# Designing a minibinder for a Mailhella type III secretion system chaperone

This chaperone presented a largely helical surface where small and hydrophobic side chains lay among acids, bases and amides. A binder had to cover the nonpolar patches without burying polar groups unpartnered. All complexes here were modelled, so structures and binding outcomes are predictions, not measurements.

Target sequence: MRKTMHELTTGYAAATGCICKAEEGSCQAVLSVEGLEIQIGLVESSGMLAFQTGVALVPSRGREEFCLKLLAANNLFSDTMGFTLGVDEAQELVTLQLAWDISRLDAEGFARIVNNLLAVAADWMLRLDQWRPSADGGGDEPAASSEDMPFVNFLQV

Starting binder, 66 residues: MSPEERAEKKREIFDRVNALYLRALEAILRESGEMSDEEIEERLREADAEHEREMEAFMERARAAD

Predicted complex (target, then binder):
Amino acid sequence: MRKTMHELTTGYAAATGCICKAEEGSCQAVLSVEGLEIQIGLVESSGMLAFQTGVALVPSRGREEFCLKLLAANNLFSDTMGFTLGVDEAQELVTLQLAWDISRLDAEGFARIVNNLLAVAADWMLRLDQWRPSADGGGDEPAASSEDMPFVNFLQV
Amino acid sequence: MSPEERAEKKREIFDRVNALYLRALEAILRESGEMSDEEIEERLREADAEHEREMEAFMERARAAD
């Protein structure tokens, strides 16, 4: 019962009613689930299926302290279900991602990964929304930019 | 927000995500056609029970951190 990336993503969308942008034969897809956009990509050389979503903007101040917090958190997999925090430098976006061997993935496993990502991402959005630099942080600029983060709607419930 | 209030908010989020997972799981199992309604219901109960155990452990850890 091995499924392609296209079959897994469209099957999940059909099961949950979420919005799916996935073209057959593509190595990339996007799921819109509970206000999060999850980027899904197949790494052809390894057969690994990657899942990624953004959870916060990188702040304008205190970046070294902030990035150290992200690095330290990557040693705490009990709350992340194996996902890793990272930074998309071009977008200045904090991300969560995981890669899984697609040959070992069925529809139930796919749904579990997506749901674990939703839970972990929501947790990290909450944590990072409250983060402030330790020094004279220059006020609370990060709080004023929540409108630029498409994921805030998920936490408004 | 107090530590307890933060834990409660996280619990609410986790419960909602679990509900989505149960809907996905049910649809997946029914489409396979390999399981009876009773078998599907048992699988959903097992998943929900596991979620509840995880949430109880989470809340206990959150209280102990006080």
């Amino acid at each position: 019962m091995r499924k392609t990336m296209h079959e897994l993503t469209t099957g999940y969308a059909a099961a949950t009613g979420c919005i799916c942008k996935a073209e057959e034969g593509s190595c990339q897809a996007v799921l819109s689930v509970e206000g999060l956009e999850i980027q899904i990509g197949l790494v052809e050389s390894s057969g690994m299926l990657a899942f990624q979503t953004g959870v916060a903007l990188v702040p304008s101040r205190g970046r070294e302290e902030f990035c150290l917090k992200l690095l330290a958190a990557n040693n705490l997999f009990s709350d992340t279900m194996g996902f890793t925090l990272g930074v998309d430098e071009a977008q200045e976006l904090v991300t969560l991602q995981l890669a899984w061997d697609i040959s070992r993935l069925d529809a139930e496993g796919f749904a579990r990964i997506v749901n674990n990502l939703l839970a972990v991402a929501a947790d990290w959005m909450l944590r990072l929304d409250q983060w402030r630099p330790s020094a004279d942080g220059g006020g609370d600029e990060p709080a004023a930019s929540s409108e630029d983060m498409p994921f805030v709607n998920f936490l408004q419930v | 927000m107090s530590p307890e209030e933060r834990a409660e908010k996280k619990r609410e989020i986790f419960d909602r995500v679990n509900a989505l997972y149960l809907r996905a799981l049910e649809a997946i199992l029914r489409e396979s056609g390999e399981m009876s309604d009773e078998e599907i219901e048992e699988r959903l109960r097992e998943a929900d029970a596991e979620h509840e155990r995880e949430m109880e452990a989470f809340m206990e850890r959150a209280r102990a951190a006080d």

Each variant was made from, and compared with, the incumbent, the best design so far. Residues belong to the binder unless marked as the target's.

## 1. Positions 13, 21 and 50

Leucine in place of Ile13, valine in place of Tyr21 and phenylalanine in place of Glu50 greatly weakened predicted binding. No reliable pose emerged. Ile13 had rested on target Ala122 and Phe154, and Tyr21 on target Ala111, Arg112 and Asn115, a patch valine may be too short to cover. Glu50 had only grazed the target.

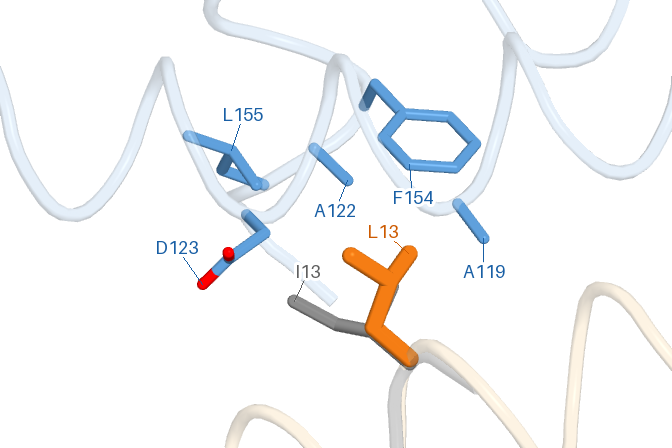
Leucine in place of Ile13, overlaid on the earlier pose near target Ala122 and Phe154, with the old side chain gray, the new orange and target residues blue. Each close-up shows one of several predicted models, with close polar atoms joined by dashes; the discussion ignores those that don't recur across predictions.

## 2. Positions 6 and 16

Serine in place of Arg6 and glutamate in place of Arg16 gave a much weaker predicted binder. Position 6 stayed peripheral. Arg16 had formed a salt bridge with target Glu34 and a hydrogen bond to the target's Phe154 backbone. Glutamate lost both and brought like charges together, a probable cause.

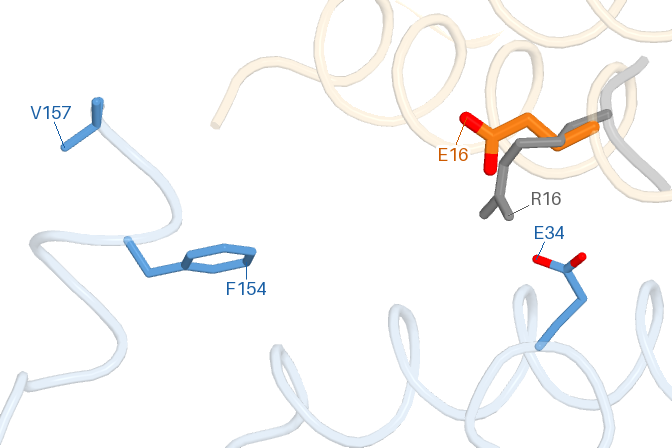
Glutamate in place of Arg16, with target Glu34 and Phe154.

## 3. Positions 21 and 47

The variant with phenylalanine in place of Tyr21 and glutamate in place of Ala47 was predicted to bind more tightly and became the incumbent. Phe21 kept tyrosine's packing partners, suggesting that the hydroxyl was dispensable. Glu47 added a salt bridge with target Arg112, despite lying near target Glu108. Either replacement could have supplied the gain.

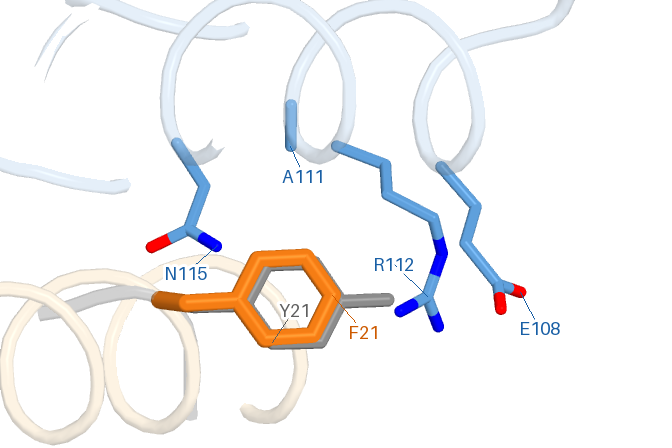
Phenylalanine in place of Tyr21, with target Ala111, Arg112 and Asn115.

## 4. Positions 16 and 24

Bearing leucine in place of Arg16 and tyrosine in place of Ala24, the binder was expected to engage far less tightly. Its placement was uncertain. Leucine could not pair with target Glu34, and tyrosine may have crowded the space by target Tyr12, Ala15, Thr16 and Ala111, which alanine had only brushed.

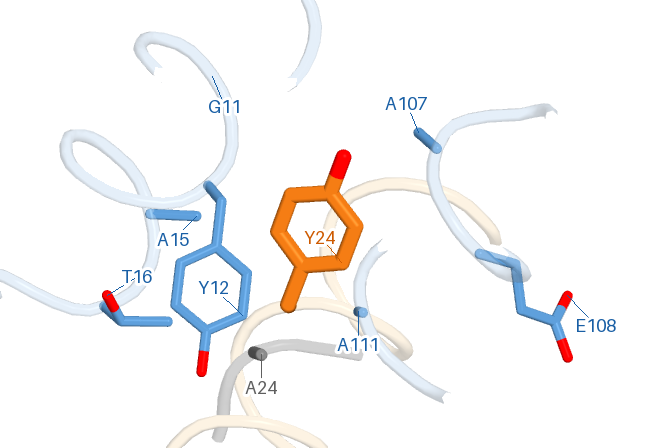
Tyrosine in place of Ala24, with target Tyr12, Ala15, Thr16 and Ala111.

## 5. Positions 14, 16 and 21

With methionine in place of Phe14, glycine in place of Arg16 and valine in place of Phe21, computed affinity fell sharply. The complex could not be modelled confidently. Gone were the charge facing target Glu34 and two rings, including the one against target Ala119 and Asp123. Glycine also tends to destabilize helices.

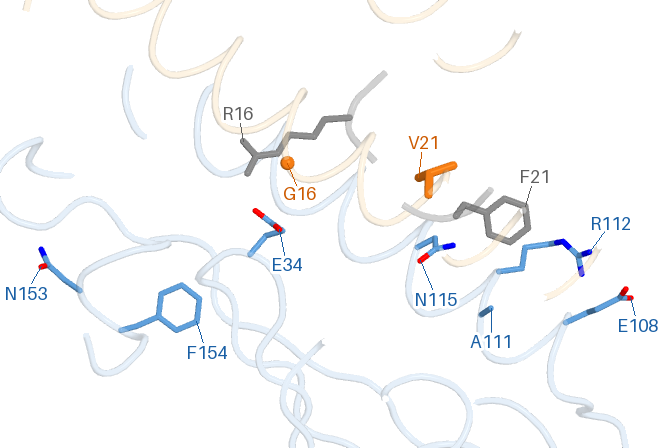
Valine in place of Phe21 and glycine in place of Arg16, with target Glu34, Arg112 and Asn115.

## 6. Positions 18 and 25

Against the incumbent, threonine in place of Asn18 and lysine in place of Leu25 lowered predicted affinity. Position 18 still only skimmed target Asn115. Lys25 kept leucine's packing on target Glu108 and added a salt bridge, but Arg43 lost its own bridge to that residue, so the two bases may have competed.

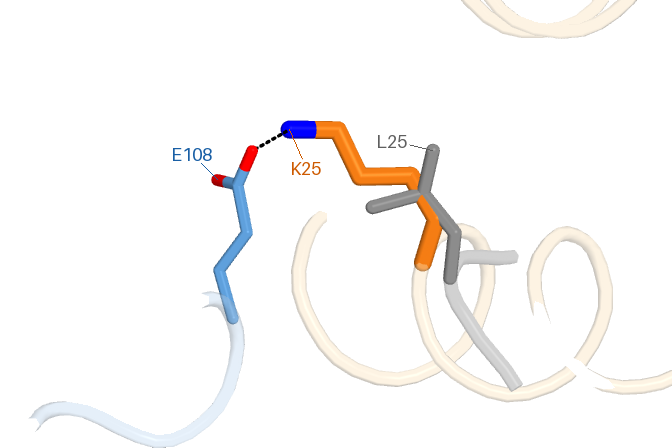
Lysine in place of Leu25, with target Glu108.

## 7. Positions 10, 17 and 27

Arginine in place of Lys10, leucine in place of Val17 and proline in place of Ala27 severely weakened modelled binding. The pose changed. Position 17 left target Asn115, Leu118 and Ala119 for target Glu37, Gln39, Thr53 and Leu93. Position 10 lost its salt bridge with target Asp123, and position 27 left target Ala15. Extra bulk at 17 or a proline-distorted helix could have been responsible.

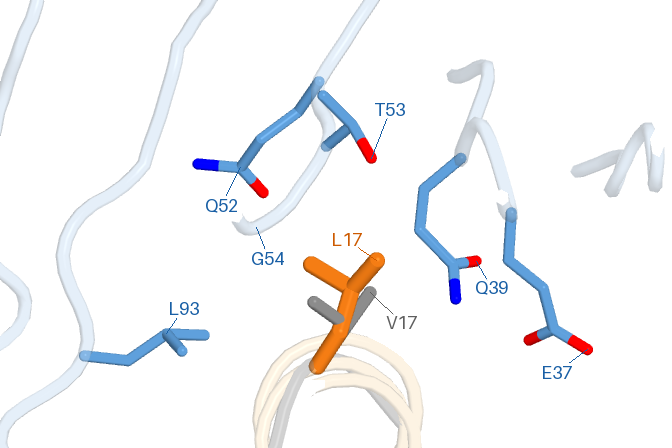
Leucine in place of Val17, with the old binder overlaid on the new pose near target Glu37, Gln39, Thr53 and Leu93.

## 8. Positions 16, 17 and 21

Leucine in place of Arg16, phenylalanine in place of Val17 and methionine in place of Phe21 made a far poorer predicted binder. No convincing pose was found. Besides removing the salt bridge to target Glu34 and the ring at 21, the replacements enlarged position 17, where room against the target helix was probably limited.

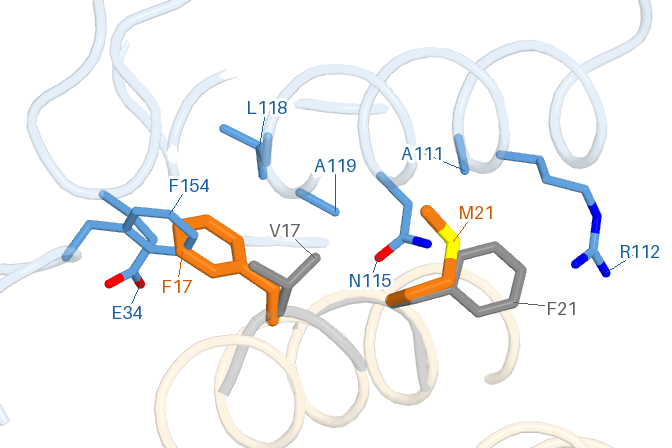
Phenylalanine in place of Val17 and methionine in place of Phe21, overlaid on the earlier pose near target Arg112, Asn115 and Leu118.

## 9. Positions 23 and 47

The variant with isoleucine in place of Arg23 and aspartate in place of Glu47 was predicted to bind much less tightly. Its pose was unresolved. Arg23 had made only glancing contact with target Ala15 and Thr16. Aspartate kept the charge at 47, but may reach target Arg112 poorly and is less suited to a helix.

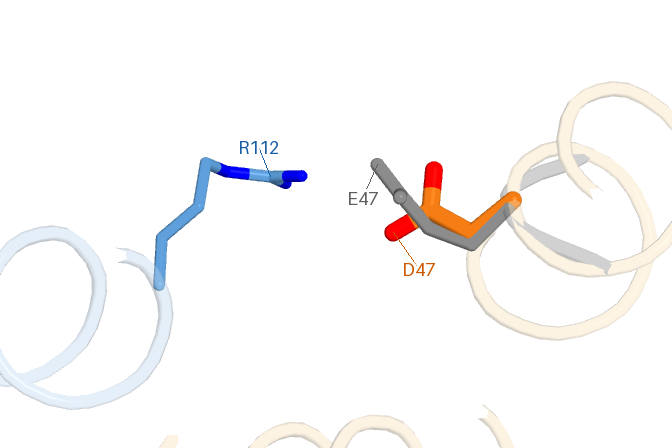
Aspartate in place of Glu47, overlaid on the earlier pose near target Arg112.

## 10. Positions 12, 18 and 28

Carrying glutamine in place of Glu12, isoleucine in place of Asn18 and threonine in place of Ile28, the binder was expected to engage less tightly. Positions 12 and 18 still made little or no contact. Thr28 kept target Ala107 and added target Glu108, while Glu31 gained a salt bridge with target Lys3. These contacts did not explain the decline.

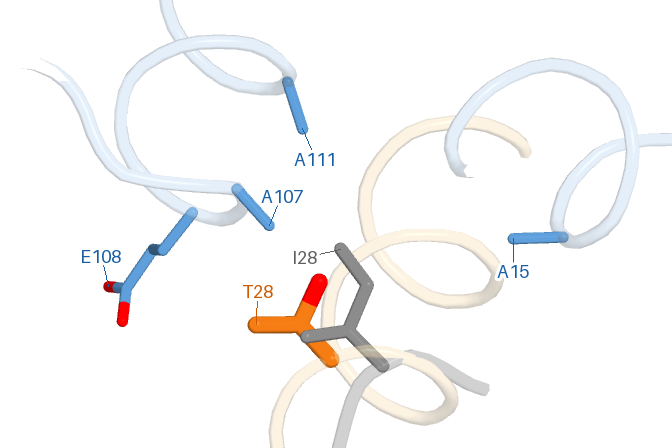
Threonine in place of Ile28, with target Ala107 and Glu108.

## 11. Positions 21, 28 and 43

With valine in place of Phe21, asparagine in place of Ile28 and histidine in place of Arg43, computed affinity dropped steeply. No dependable pose remained. The ring at 21 was lost, a polar amide replaced the hydrocarbon against target Ala107, and mostly neutral histidine was unlikely to preserve the salt bridge with target Glu108.

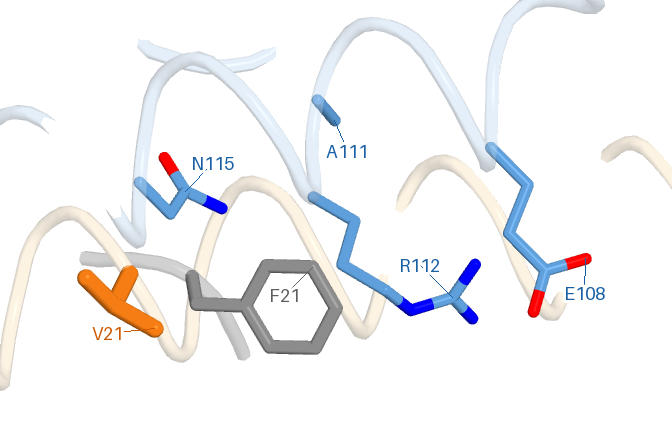
Valine in place of Phe21, with target Ala111, Arg112 and Asn115.

## 12. Positions 10, 17 and 51

Relative to the incumbent, leucine in place of Lys10, serine in place of Val17 and leucine in place of His51 raised predicted affinity. All three were carried forward.

Leu10 gave up the salt bridge with target Asp123, but escaped the like charge of target Arg127 and packed against target Ala122, Asp123 and Leu126. Ser17 lost contact with target Ala119, kept target Leu118 and hydrogen-bonded to target Asn115, as Asn18 now did too. Leu51 merely grazed that target asparagine. Nonpolar packing at 10 and polar pairing at 17 plausibly helped, though neither was tested alone.

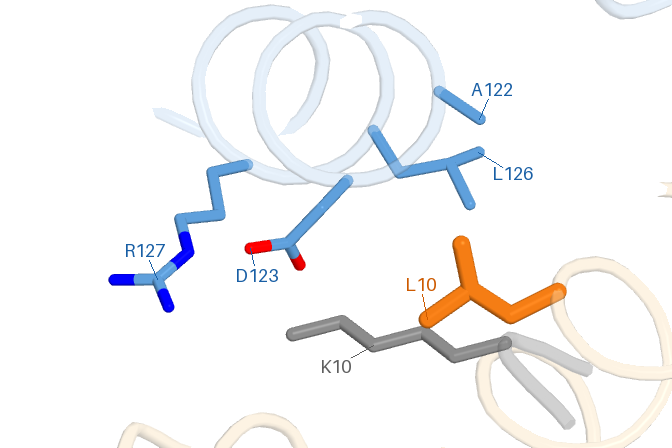
Leucine in place of Lys10, with target Ala122, Asp123, Leu126 and Arg127.

## 13. Positions 48 and 57

Asparagine in place of Asp48 and glutamate in place of Ala57 greatly weakened predicted binding. Neither position steadily touched the target before or after, leaving the result unexplained by contacts.

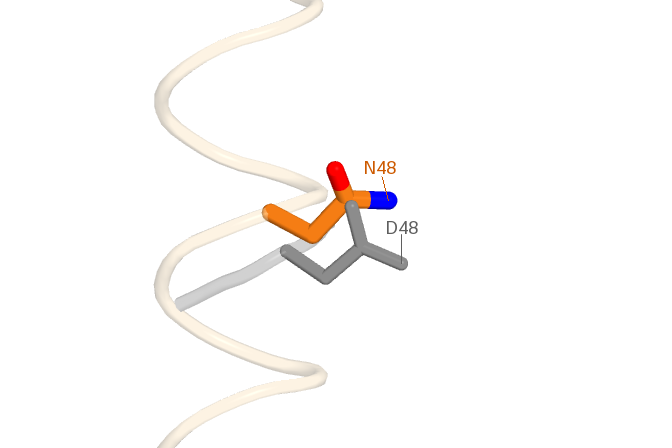
Asparagine in place of Asp48, with no target residue close enough to draw.

## 14. Positions 6, 9 and 10

Proline in place of Arg6, histidine in place of Lys9 and threonine in place of Leu10 gave a much weaker predicted binder. Position 6 loosened from target Leu126, position 9 lost a hydrogen bond to the target's Leu155 backbone, and Thr10 traded leucine's packing for a hydrogen bond to target Asp123. Proline may also have disturbed the start of the helix.

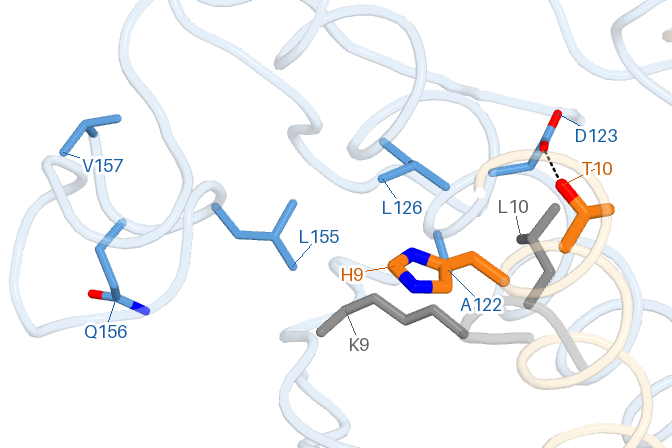
Threonine in place of Leu10 and histidine in place of Lys9, with target Asp123, Leu126 and Leu155.

## 15. Positions 16, 25 and 47

The variant with threonine in place of Arg16, phenylalanine in place of Leu25 and aspartate in place of Glu47 was predicted to bind far less tightly. It had no trustworthy pose. Threonine could not form the salt bridge to target Glu34, aspartate shortened the reach toward target Arg112, and the side chain facing target Glu108 grew bulkier.

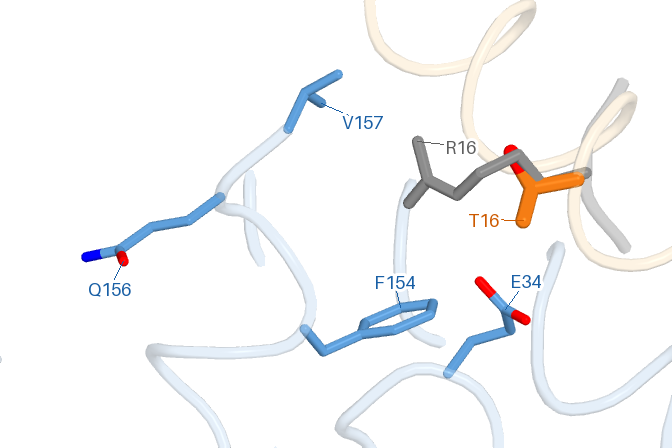
Threonine in place of Arg16, overlaid on the earlier pose near target Glu34 and Phe154.

## 16. Positions 25, 58 and 61

With lysine in place of Leu25, tryptophan in place of Phe58 and leucine in place of Arg61, the binder was expected to engage less tightly. Trp58 retained phenylalanine's contacts with target Met81, Val120 and Asp123, while Leu61 made only slight contact. Lys25 again paired with target Glu108 as Arg43 lost its bridge, consistent with competition.

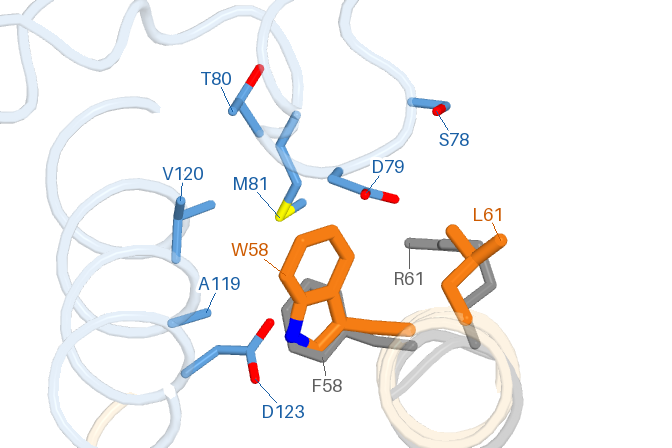
Tryptophan in place of Phe58 and leucine in place of Arg61, with target Met81, Val120 and Asp123.

## What the predictions favored

Variant 12 was the best overall, with a confidently modelled interface and far stronger predicted binding than the start. It carried the replacements Leu10, Ser17, Phe21, Glu47 and Leu51.

Final binder: MSPEERAEKLREIFDRSNALFLRALEAILRESGEMSDEEIEERLREEDAELEREMEAFMERARAAD

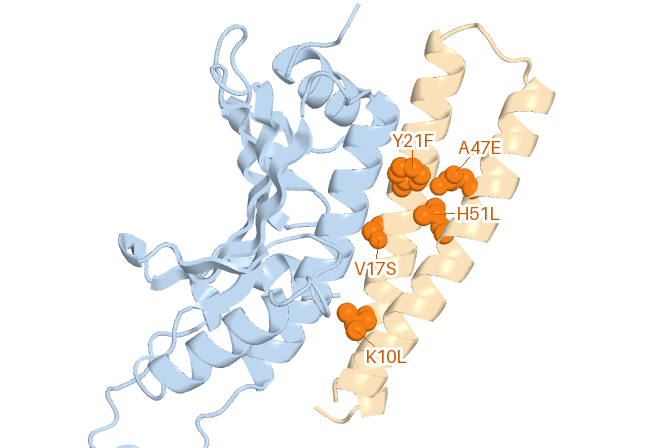
The final complex, with the target pale blue, the binder pale orange and side chains differing from the start as orange spheres.

Because replacements came in groups, individual preferences remain inferences. The predictions favored hydrophobic side chains along the binder's first helix: leucine at 10 against target Ala122 and Leu126, an aromatic ring at 21 over target Ala111, Arg112 and Asn115, and the retained Ile13, Phe14, Leu25 and Ile28. Between them, a small hydrogen-bonding residue at 17 suited target Asn115. Phe58 added packing from the second helix.

They also favored long charged side chains for three salt bridges: Arg16 to target Glu34, Arg43 to target Glu108 and Glu47 to target Arg112. Changes to avoid, each seen only in weaker predicted binders, were losing Arg16 or the ring at 21, adding bulk at 17 or 24, shortening Glu47, placing lysine at 25, and introducing proline into the first helix.